# Fitting a helical minibinder to a GGDEF domain-containing protein

A surface that mixes hydrocarbon with charge poses a double problem: a binder must cover the nonpolar patches while finding partners for the polar groups it takes out of water. The target here, a GGDEF domain-containing protein from Betaproteobacteria, presented such a surface across several helices and loops. All structures, and every gain, loss or lack of change described, were computed rather than measured.

Target sequence: MSDDDFAALVARLDPLRKQRAPSEFGAIPASIGFLESTLAGDLPDEDRHLVYTLLVSECSKARNDALHVDMLRRRVRDFPADPMSHAGLAFRLALIEPRSRAEALRIAKKSMTLAKNQDRLVRYCATNLARIAMMLDDYQALRTALLQLVEDAGRERAEDTGYEFDFVDRIDPSRCGAELLARYRALS

Starting design, a 68-residue minibinder: EEEEESRKILDELLYGFAFLIQFLDELSRRFSDDDDGSSLDIIDRMYDVLWFYFLRFFYFYYFFFRRR

The predicted pose of the binder on its target:
């Protein structure tokens, strides 16, 4: 994407984002329609990643779960080896529907496997799995994620952003393993 | 080497933006059942603020690094 193309994208997108999102059934915000048409164009992969990120965040703001999941599944199909794309889909599935629990966990674990195989985004994907596990009250998945974070501690990676959780104090040590939890807390 | 650092910065901006959007999604869902429009209005404003600053920072670094 050229400098002019990106500037045009931002100039077109900004006023569309400021339009009031309709609550009418079936209505799609203009910003989402514009970003979808941009994706239909011929874009390099890095530009497609950016446009997908913008599109998915507009779906968040619109609170349109069906469209949000559809866009995230499309992103995974376009980038099947990308750990971030899988992590995002897993998080959304865990957030919106208890019936999606098994799928969310499967995809979150896949994101962590992809990250480990590429030595990239391991902390990001493990953090995502831990967050999903807490949402679903799945302490086996939580233990898996925390073990990965503890084992990964002190490793330097060029592209690995880890984020702290607010819910660490809500973890039941008897279900997670008090020793593992103590090791994780010692990392901060 | 400078191109590698530039890419790293852009990736970190992208991943951080996605993480913060997920945080707002969690808050939005938490408050959607409370019938309190004021909390959702604040969250909507936070989406707009986050989006505005992300686009300005990403635009700056994207053009800066592409021109060099």

The binder laid two helices against the site. Each step edited the current lead, initially this starting design, and was compared with it. All edits refer to binder residues.

## Packing along the first helix

The first step, Gly16Thr/Phe19Asn/Ile21Leu/Tyr62Phe, was predicted to improve binding. Where Ile21 had touched the target's Ser57, leucine also reached Val56 and Ser60. Phe19 had rested against target Arg131 and Tyr163, whereas the smaller asparagine met Tyr124. Position 62 gave up a hydrogen bond to target Asp47 and settled against Met1, Asp3, Phe6 and Leu50, while the binder's Arg66 paired with the freed aspartate. Thr16 made no lasting contact. Broader packing may have helped, but no edit could be credited alone. All four were carried forward.

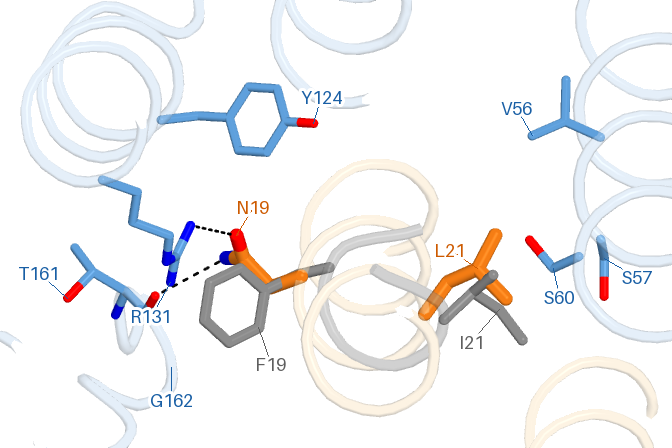
Phe19Asn and Ile21Leu, with old side chains gray, new ones orange and target residues blue, including Val56, Ser57, Ser60, Tyr124 and Arg131. In every panel, a dashed line is a polar contact in that particular model; some don't hold up in repeat predictions, and the text doesn't count them.

Leu14Tyr brought a predicted gain and joined the current lead. Both side chains lay against the target's Thr53 and Met84, so the partners alone did not explain the difference. A flat aromatic ring may have covered this partly nonpolar patch more fully than a branched leucine.

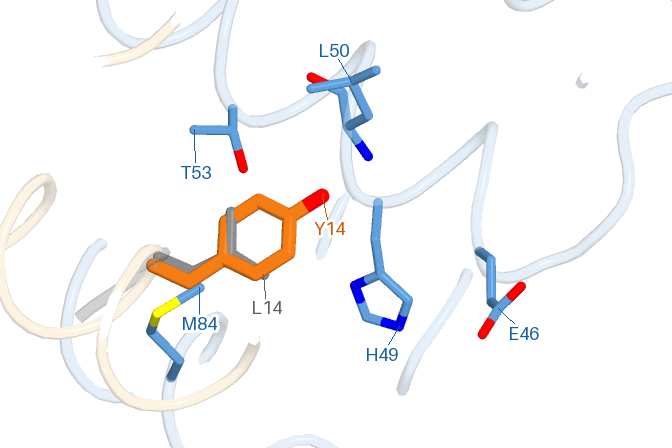
Leu14Tyr with target Glu46, His49, Leu50, Thr53 and Met84.

## The polar center and its flanks

Leu40Glu/Asp44Lys was expected to reduce affinity sharply, and was discarded. Asp44 had formed a salt bridge with the target's Arg63, which Leu40 only grazed. The edited binder could not be placed reliably, leaving its contacts unknown. Putting a positive charge beside that arginine was a plausible cause, and the new glutamate at position 40 evidently did not rescue the design.

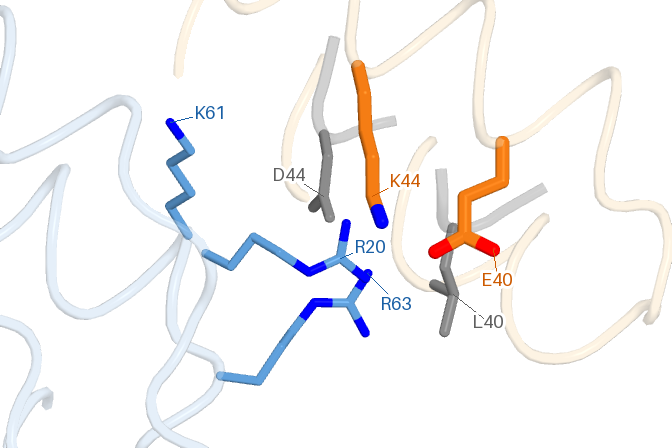
Asp44Lys and Leu40Glu near target Arg20, Lys61 and Arg63.

Tyr47Lys gave a large predicted loss, so tyrosine stayed. Its ring had lain over the target's Ser60 and Lys61, and no dependable arrangement emerged for the variant. Lysine probably both removed a broad packing surface and brought a positive charge close to target Lys61 and Arg63.

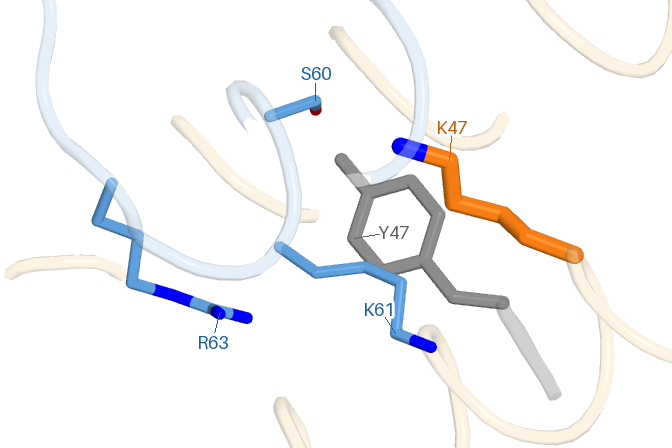
Tyr47Lys beside target Ser60, Lys61 and Arg63.

Gln22Glu was predicted to impair binding severely and was not kept. Glutamine had touched the target's Phe91 and hydrogen-bonded to Tyr124 and Arg131; with glutamate, the binder's placement became uncertain. An acid might seem a natural partner for arginine. However, a carboxylate cannot donate hydrogen bonds as an amide does, and it costs more to withdraw from water, which may have mattered between these aromatic neighbors.

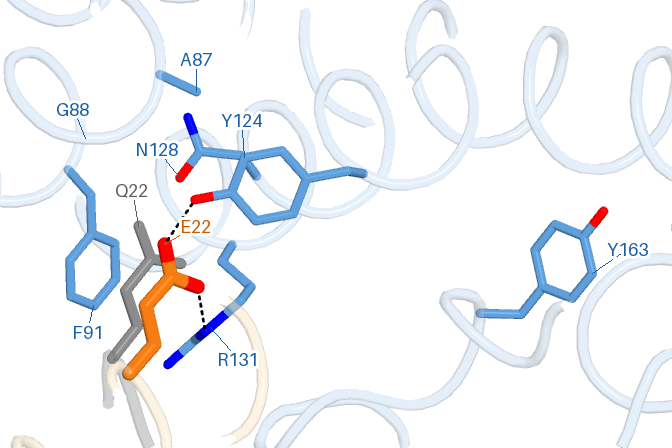
Gln22Glu among target residues including Phe91, Tyr124, Asn128 and Arg131.

Tyr15Lys left predicted binding essentially unchanged. Lysine kept the contact with target Tyr124, presumably through its methylene chain, suggesting that a ring was dispensable here. Elsewhere, the binder's Glu26 gained a salt bridge to target Arg131, while its Gln22 lost the hydrogen bond to Tyr124. The current lead retained tyrosine.

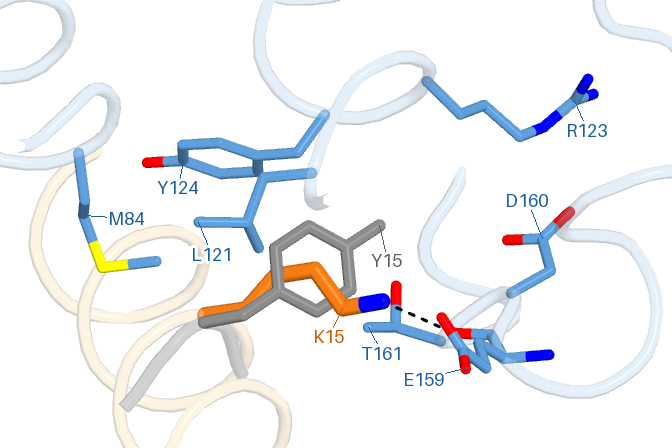
Tyr15Lys with nearby target residues, including Met84, Leu121, Tyr124 and Glu159.

With Gln22Ile/Asp48Trp, binding was predicted to weaken greatly, and the pair was dropped. No trustworthy complex was obtained. Isoleucine could not have reproduced the hydrogen bonds of Gln22, nor tryptophan the salt bridges from Asp48 to the target's Arg17 and Lys61. Either change might have left polar groups without partners, and their effects were not separated.

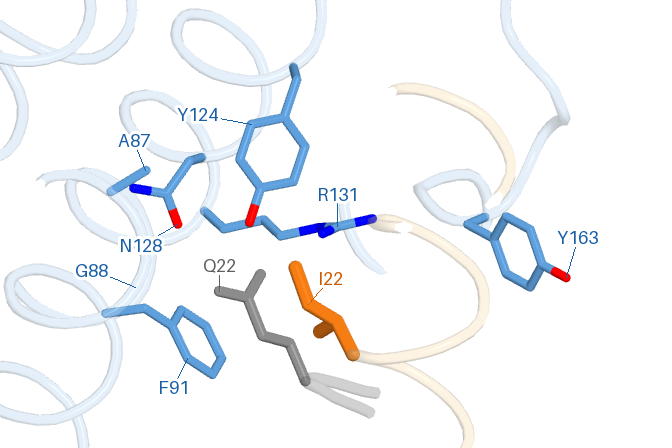
Gln22Ile with target Phe91, Tyr124, Asn128, Arg131 and their neighbors.

Glu26Leu/Leu55Phe was expected to reduce affinity and was set aside. Position 26 kept its contact with target Phe91 and added Asp166 and Phe167, while position 55 added target Leu13 to Phe6 and Val10. The binder's Leu21, however, lost touch with target Ser60. The contacts offered no clear explanation, though they showed that touching more of the target need not help.

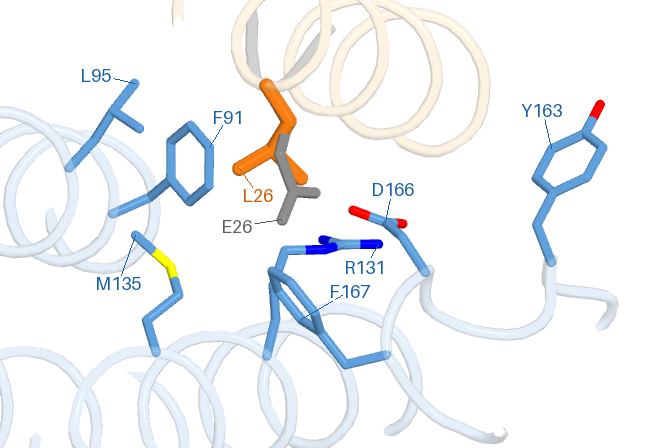
Glu26Leu near target residues including Phe91, Arg131, Asp166 and Phe167.

## The broad faces of both helices

Ala18Gly/Asp25Ser/Leu40Ile/Trp51Leu produced a large predicted loss, and none of its edits was kept. The binder shifted on the target. Ser25 preserved a hydrogen bond to target Ser60 but lacked the aspartate's salt bridge to Arg92. Trp51 had spanned target Leu13, Arg17, Leu54, Ser57 and Glu58, whereas leucine merely skimmed the surface. Gly18 loosened the contact with target Tyr124, and Ile40 met the target's Phe25. Several supports seem to have weakened together, so no single edit could be blamed.

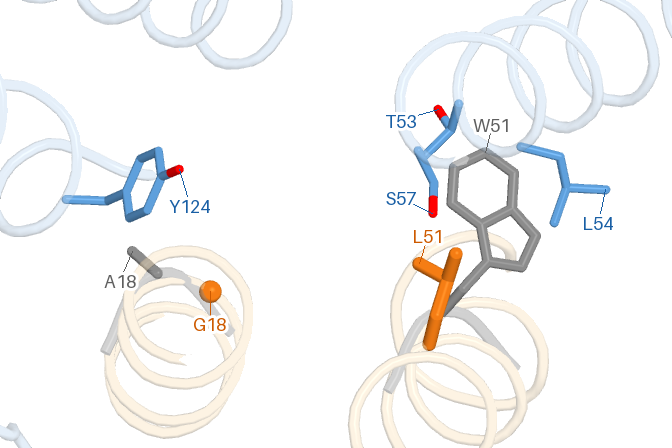
Trp51Leu and Ala18Gly with target Thr53, Leu54, Ser57 and Tyr124, the old binder superimposed on the new pose.

Tyr15Phe/Phe17Leu/Leu21Met/Leu40Asp was predicted to weaken binding drastically, leaving the current lead as it was. The binder's Phe17 and Leu21 had together covered target Thr53, Val56, Ser57 and Ser60. Its Tyr15 had met target Tyr124, and its Leu40 had brushed Arg63. The variant had no reliable placement to inspect. Since position 15 had tolerated lysine, suspicion fell more on the altered shapes at 17 and 21, or on aspartate, a poor helix former, at 40.

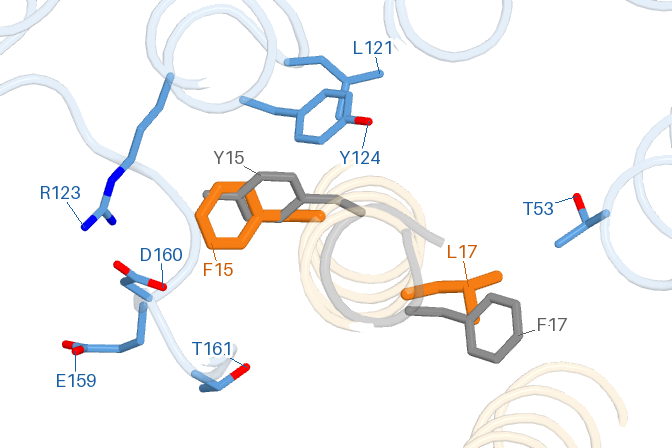
Tyr15Phe and Phe17Leu with target residues including Thr53, Leu121 and Tyr124.

Glu12Lys/Arg30Glu was expected to enhance affinity, and both charge reversals were carried forward. Neither original residue had a persistent partner on the target. Afterwards Lys12 just reached target Asp160, and Glu30 still had none. A better electrostatic match to the acidic loop around Asp160 was possible, but direct contacts did not account for the gain, particularly as the binder's Ala18 and Gln22 lost interactions with target Tyr124.

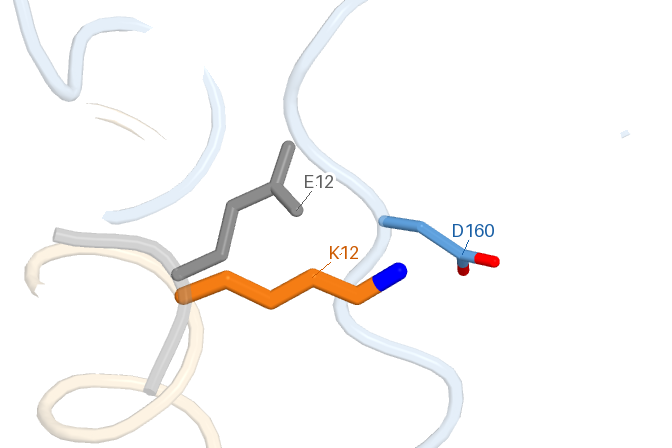
Glu12Lys and the target's Asp160.

For Tyr15Leu/Tyr47Arg the predicted loss was large, and both tyrosines stayed. In the current lead, Tyr15 lay against target Leu121, Tyr124, Glu159 and Thr161, and Tyr47 against target Ser60 and Lys61. The variant could not be positioned with confidence. The result echoed Tyr47Lys and fitted the idea that a cation was unwelcome there, although Leu15 may have contributed.

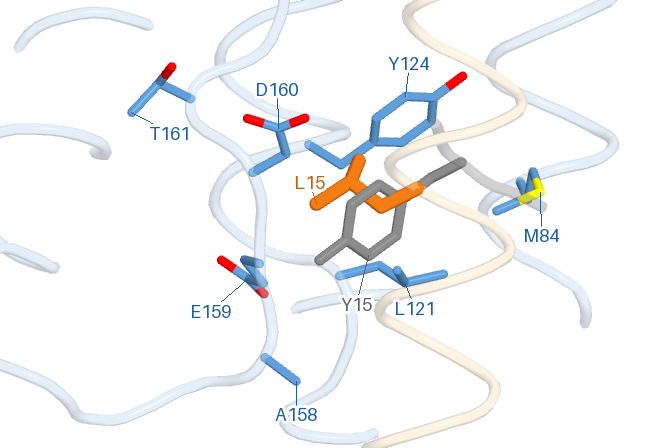
Tyr15Leu among target residues including Leu121, Tyr124, Glu159 and Thr161.

Trp51His/Phe58Tyr was predicted to strengthen binding and gave the new current lead. Of the tryptophan's wide footprint, histidine kept only the contact with target Arg17. Tyr58 covered target Phe6 and Leu50 as phenylalanine had, and the binder's Tyr61 came to rest against target Glu46. These contacts did not explain the gain, though more polar rings may have suited partly exposed positions. Tryptophan was evidently not essential at 51, a reason not to blame the earlier Trp51Leu combination on lost bulk alone.

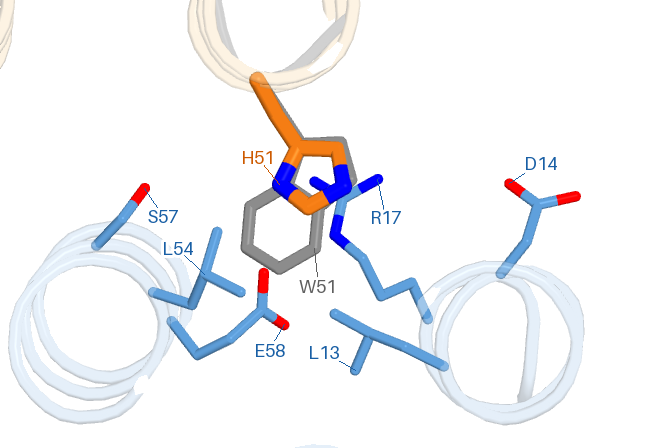
Trp51His with target Leu13, Asp14, Arg17, Leu54, Ser57 and Glu58.

## Charged residues beside nonpolar patches

Glu26Gln/Leu55Phe was predicted to impair binding heavily and was not adopted. Glu26 had touched target Phe91 and formed a salt bridge with Arg131; neutral glutamine made only glancing contact with Phe91, Leu95 and Met135. Phe55 kept target Val10 and Leu54 but exchanged Phe6 for Leu13, and the binder's Asp11 lost its salt bridge to target Arg120. Both steps that removed Glu26 also introduced Phe55, so lost charge could not be distinguished from added bulk.

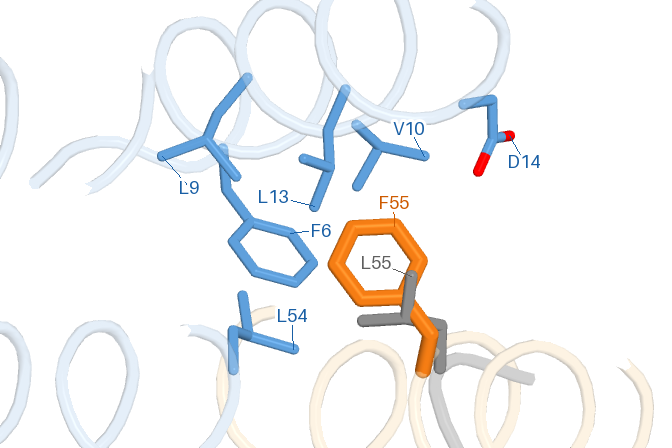
Leu55Phe against target residues including Phe6, Val10, Leu13 and Leu54.

Ala18Phe/Tyr47Lys was expected to reduce affinity greatly, and was discarded. Phe18 reached target Met84 and Tyr124, where alanine had scarcely met the latter. Lys47 hydrogen-bonded to target Ser60 but lost the ring's packing against Ser60 and Lys61, and the whole binder moved. Tyr47Lys had been damaging alone and could have sufficed here; the new phenylalanine did not compensate.

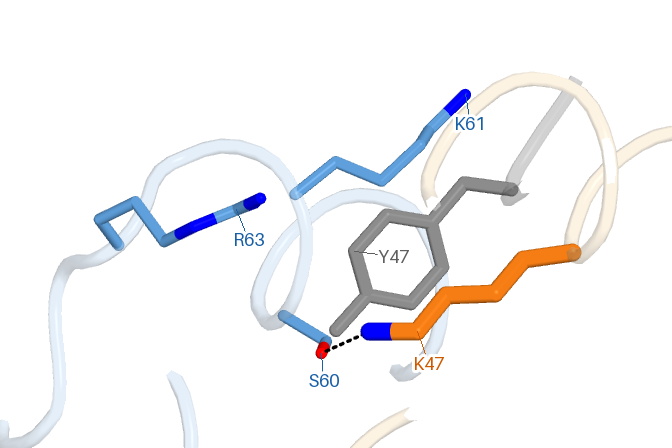
Tyr47Lys with the target's Ser60, Lys61 and Arg63.

Leu10Lys/Leu20Gly made no appreciable difference to predicted affinity and was not carried forward. Lys10 turned a packing contact with target Glu46 into a salt bridge, while position 20 had no stable target contact before or after. An exposed ion pair often yields little because water competes for both charges, and glycine may have offset any benefit by making the helix more flexible.

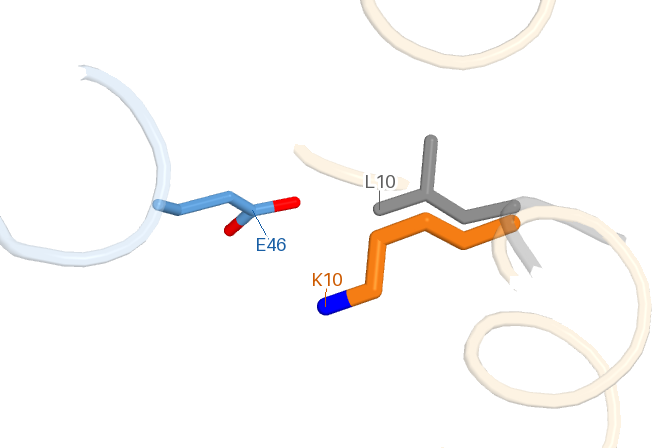
Leu10Lys beside the target's Glu46.

Gln22Glu, repeated on the updated lead, again gave a large predicted loss, and glutamine was retained. By then Gln22 contacted target Phe91 and hydrogen-bonded to Arg131, without the earlier bond to Tyr124. Glutamate still left the complex poorly defined. Loss of the Tyr124 bond was therefore unlikely to be the whole explanation, whereas the cost of burying a charge fitted both results.

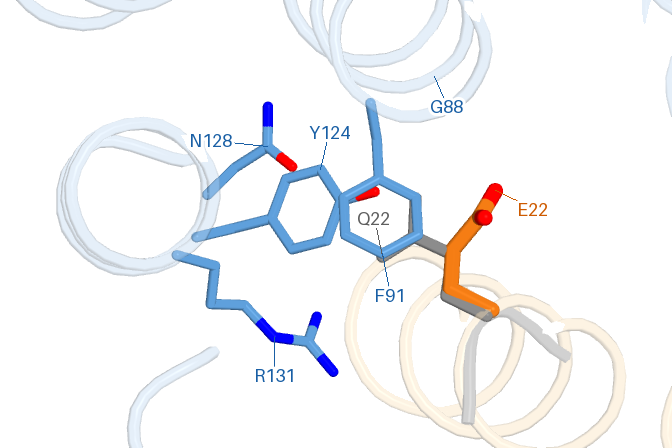
Gln22Glu with target Gly88, Phe91, Tyr124, Asn128 and Arg131.

## The interface as a whole

The best design overall was the one reached with Trp51His/Phe58Tyr. It carried Glu12Lys/Leu14Tyr/Gly16Thr/Phe19Asn/Ile21Leu/Arg30Glu/Trp51His/Phe58Tyr/Tyr62Phe, had a confidently modelled interface, and was predicted to bind far better than the starting design.

Final sequence: EEEEESRKILDKLYYTFANLLQFLDELSREFSDDDDGSSLDIIDRMYDVLHFYFLRFYYFYFFFFRRR

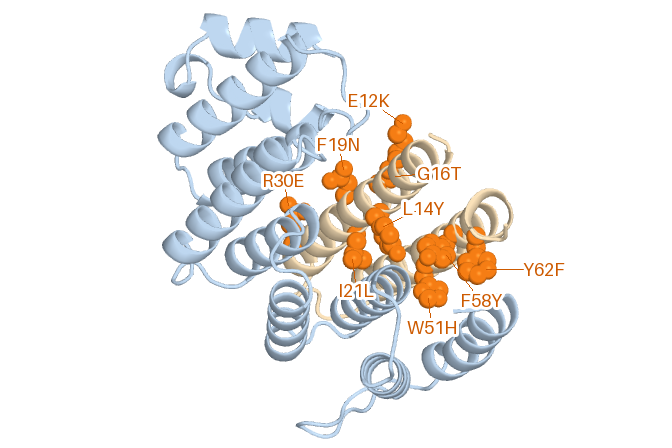
The final complex, with the target pale blue, the binder pale orange and side chains that differ from the start as orange spheres.

On the first helix, the predictions favored tyrosine over leucine at 14, against target Thr53 and Met84, and a neutral amide at 22, beside target Phe91 and Arg131. On the second, they favored tyrosine at 47, over target Ser60 and Lys61. These preferences had the firmest support, because single edits tested them.

Combined edits and modelled contacts suggested the rest. Nonpolar side chains at 17, 21, 54 and 55 covered the target helix running from Leu50 to Ser60, and an aromatic ring at 58 met target Phe6 and Leu50. Binder acids answered the target's basic residues: Asp25 paired with Arg92, Glu26 with Arg131, Asp44 with Arg63, and Asp48 with Arg17 and Lys61. There was some latitude at 15, which accepted lysine, and at 51, which accepted histidine alongside Tyr58.

The predictions argued against a carboxylate at 22, a positive charge at 47, and combinations that removed those paired acids, including both that put phenylalanine at 55. They favored a binder that covered the nonpolar patches while keeping its polar partnerships intact.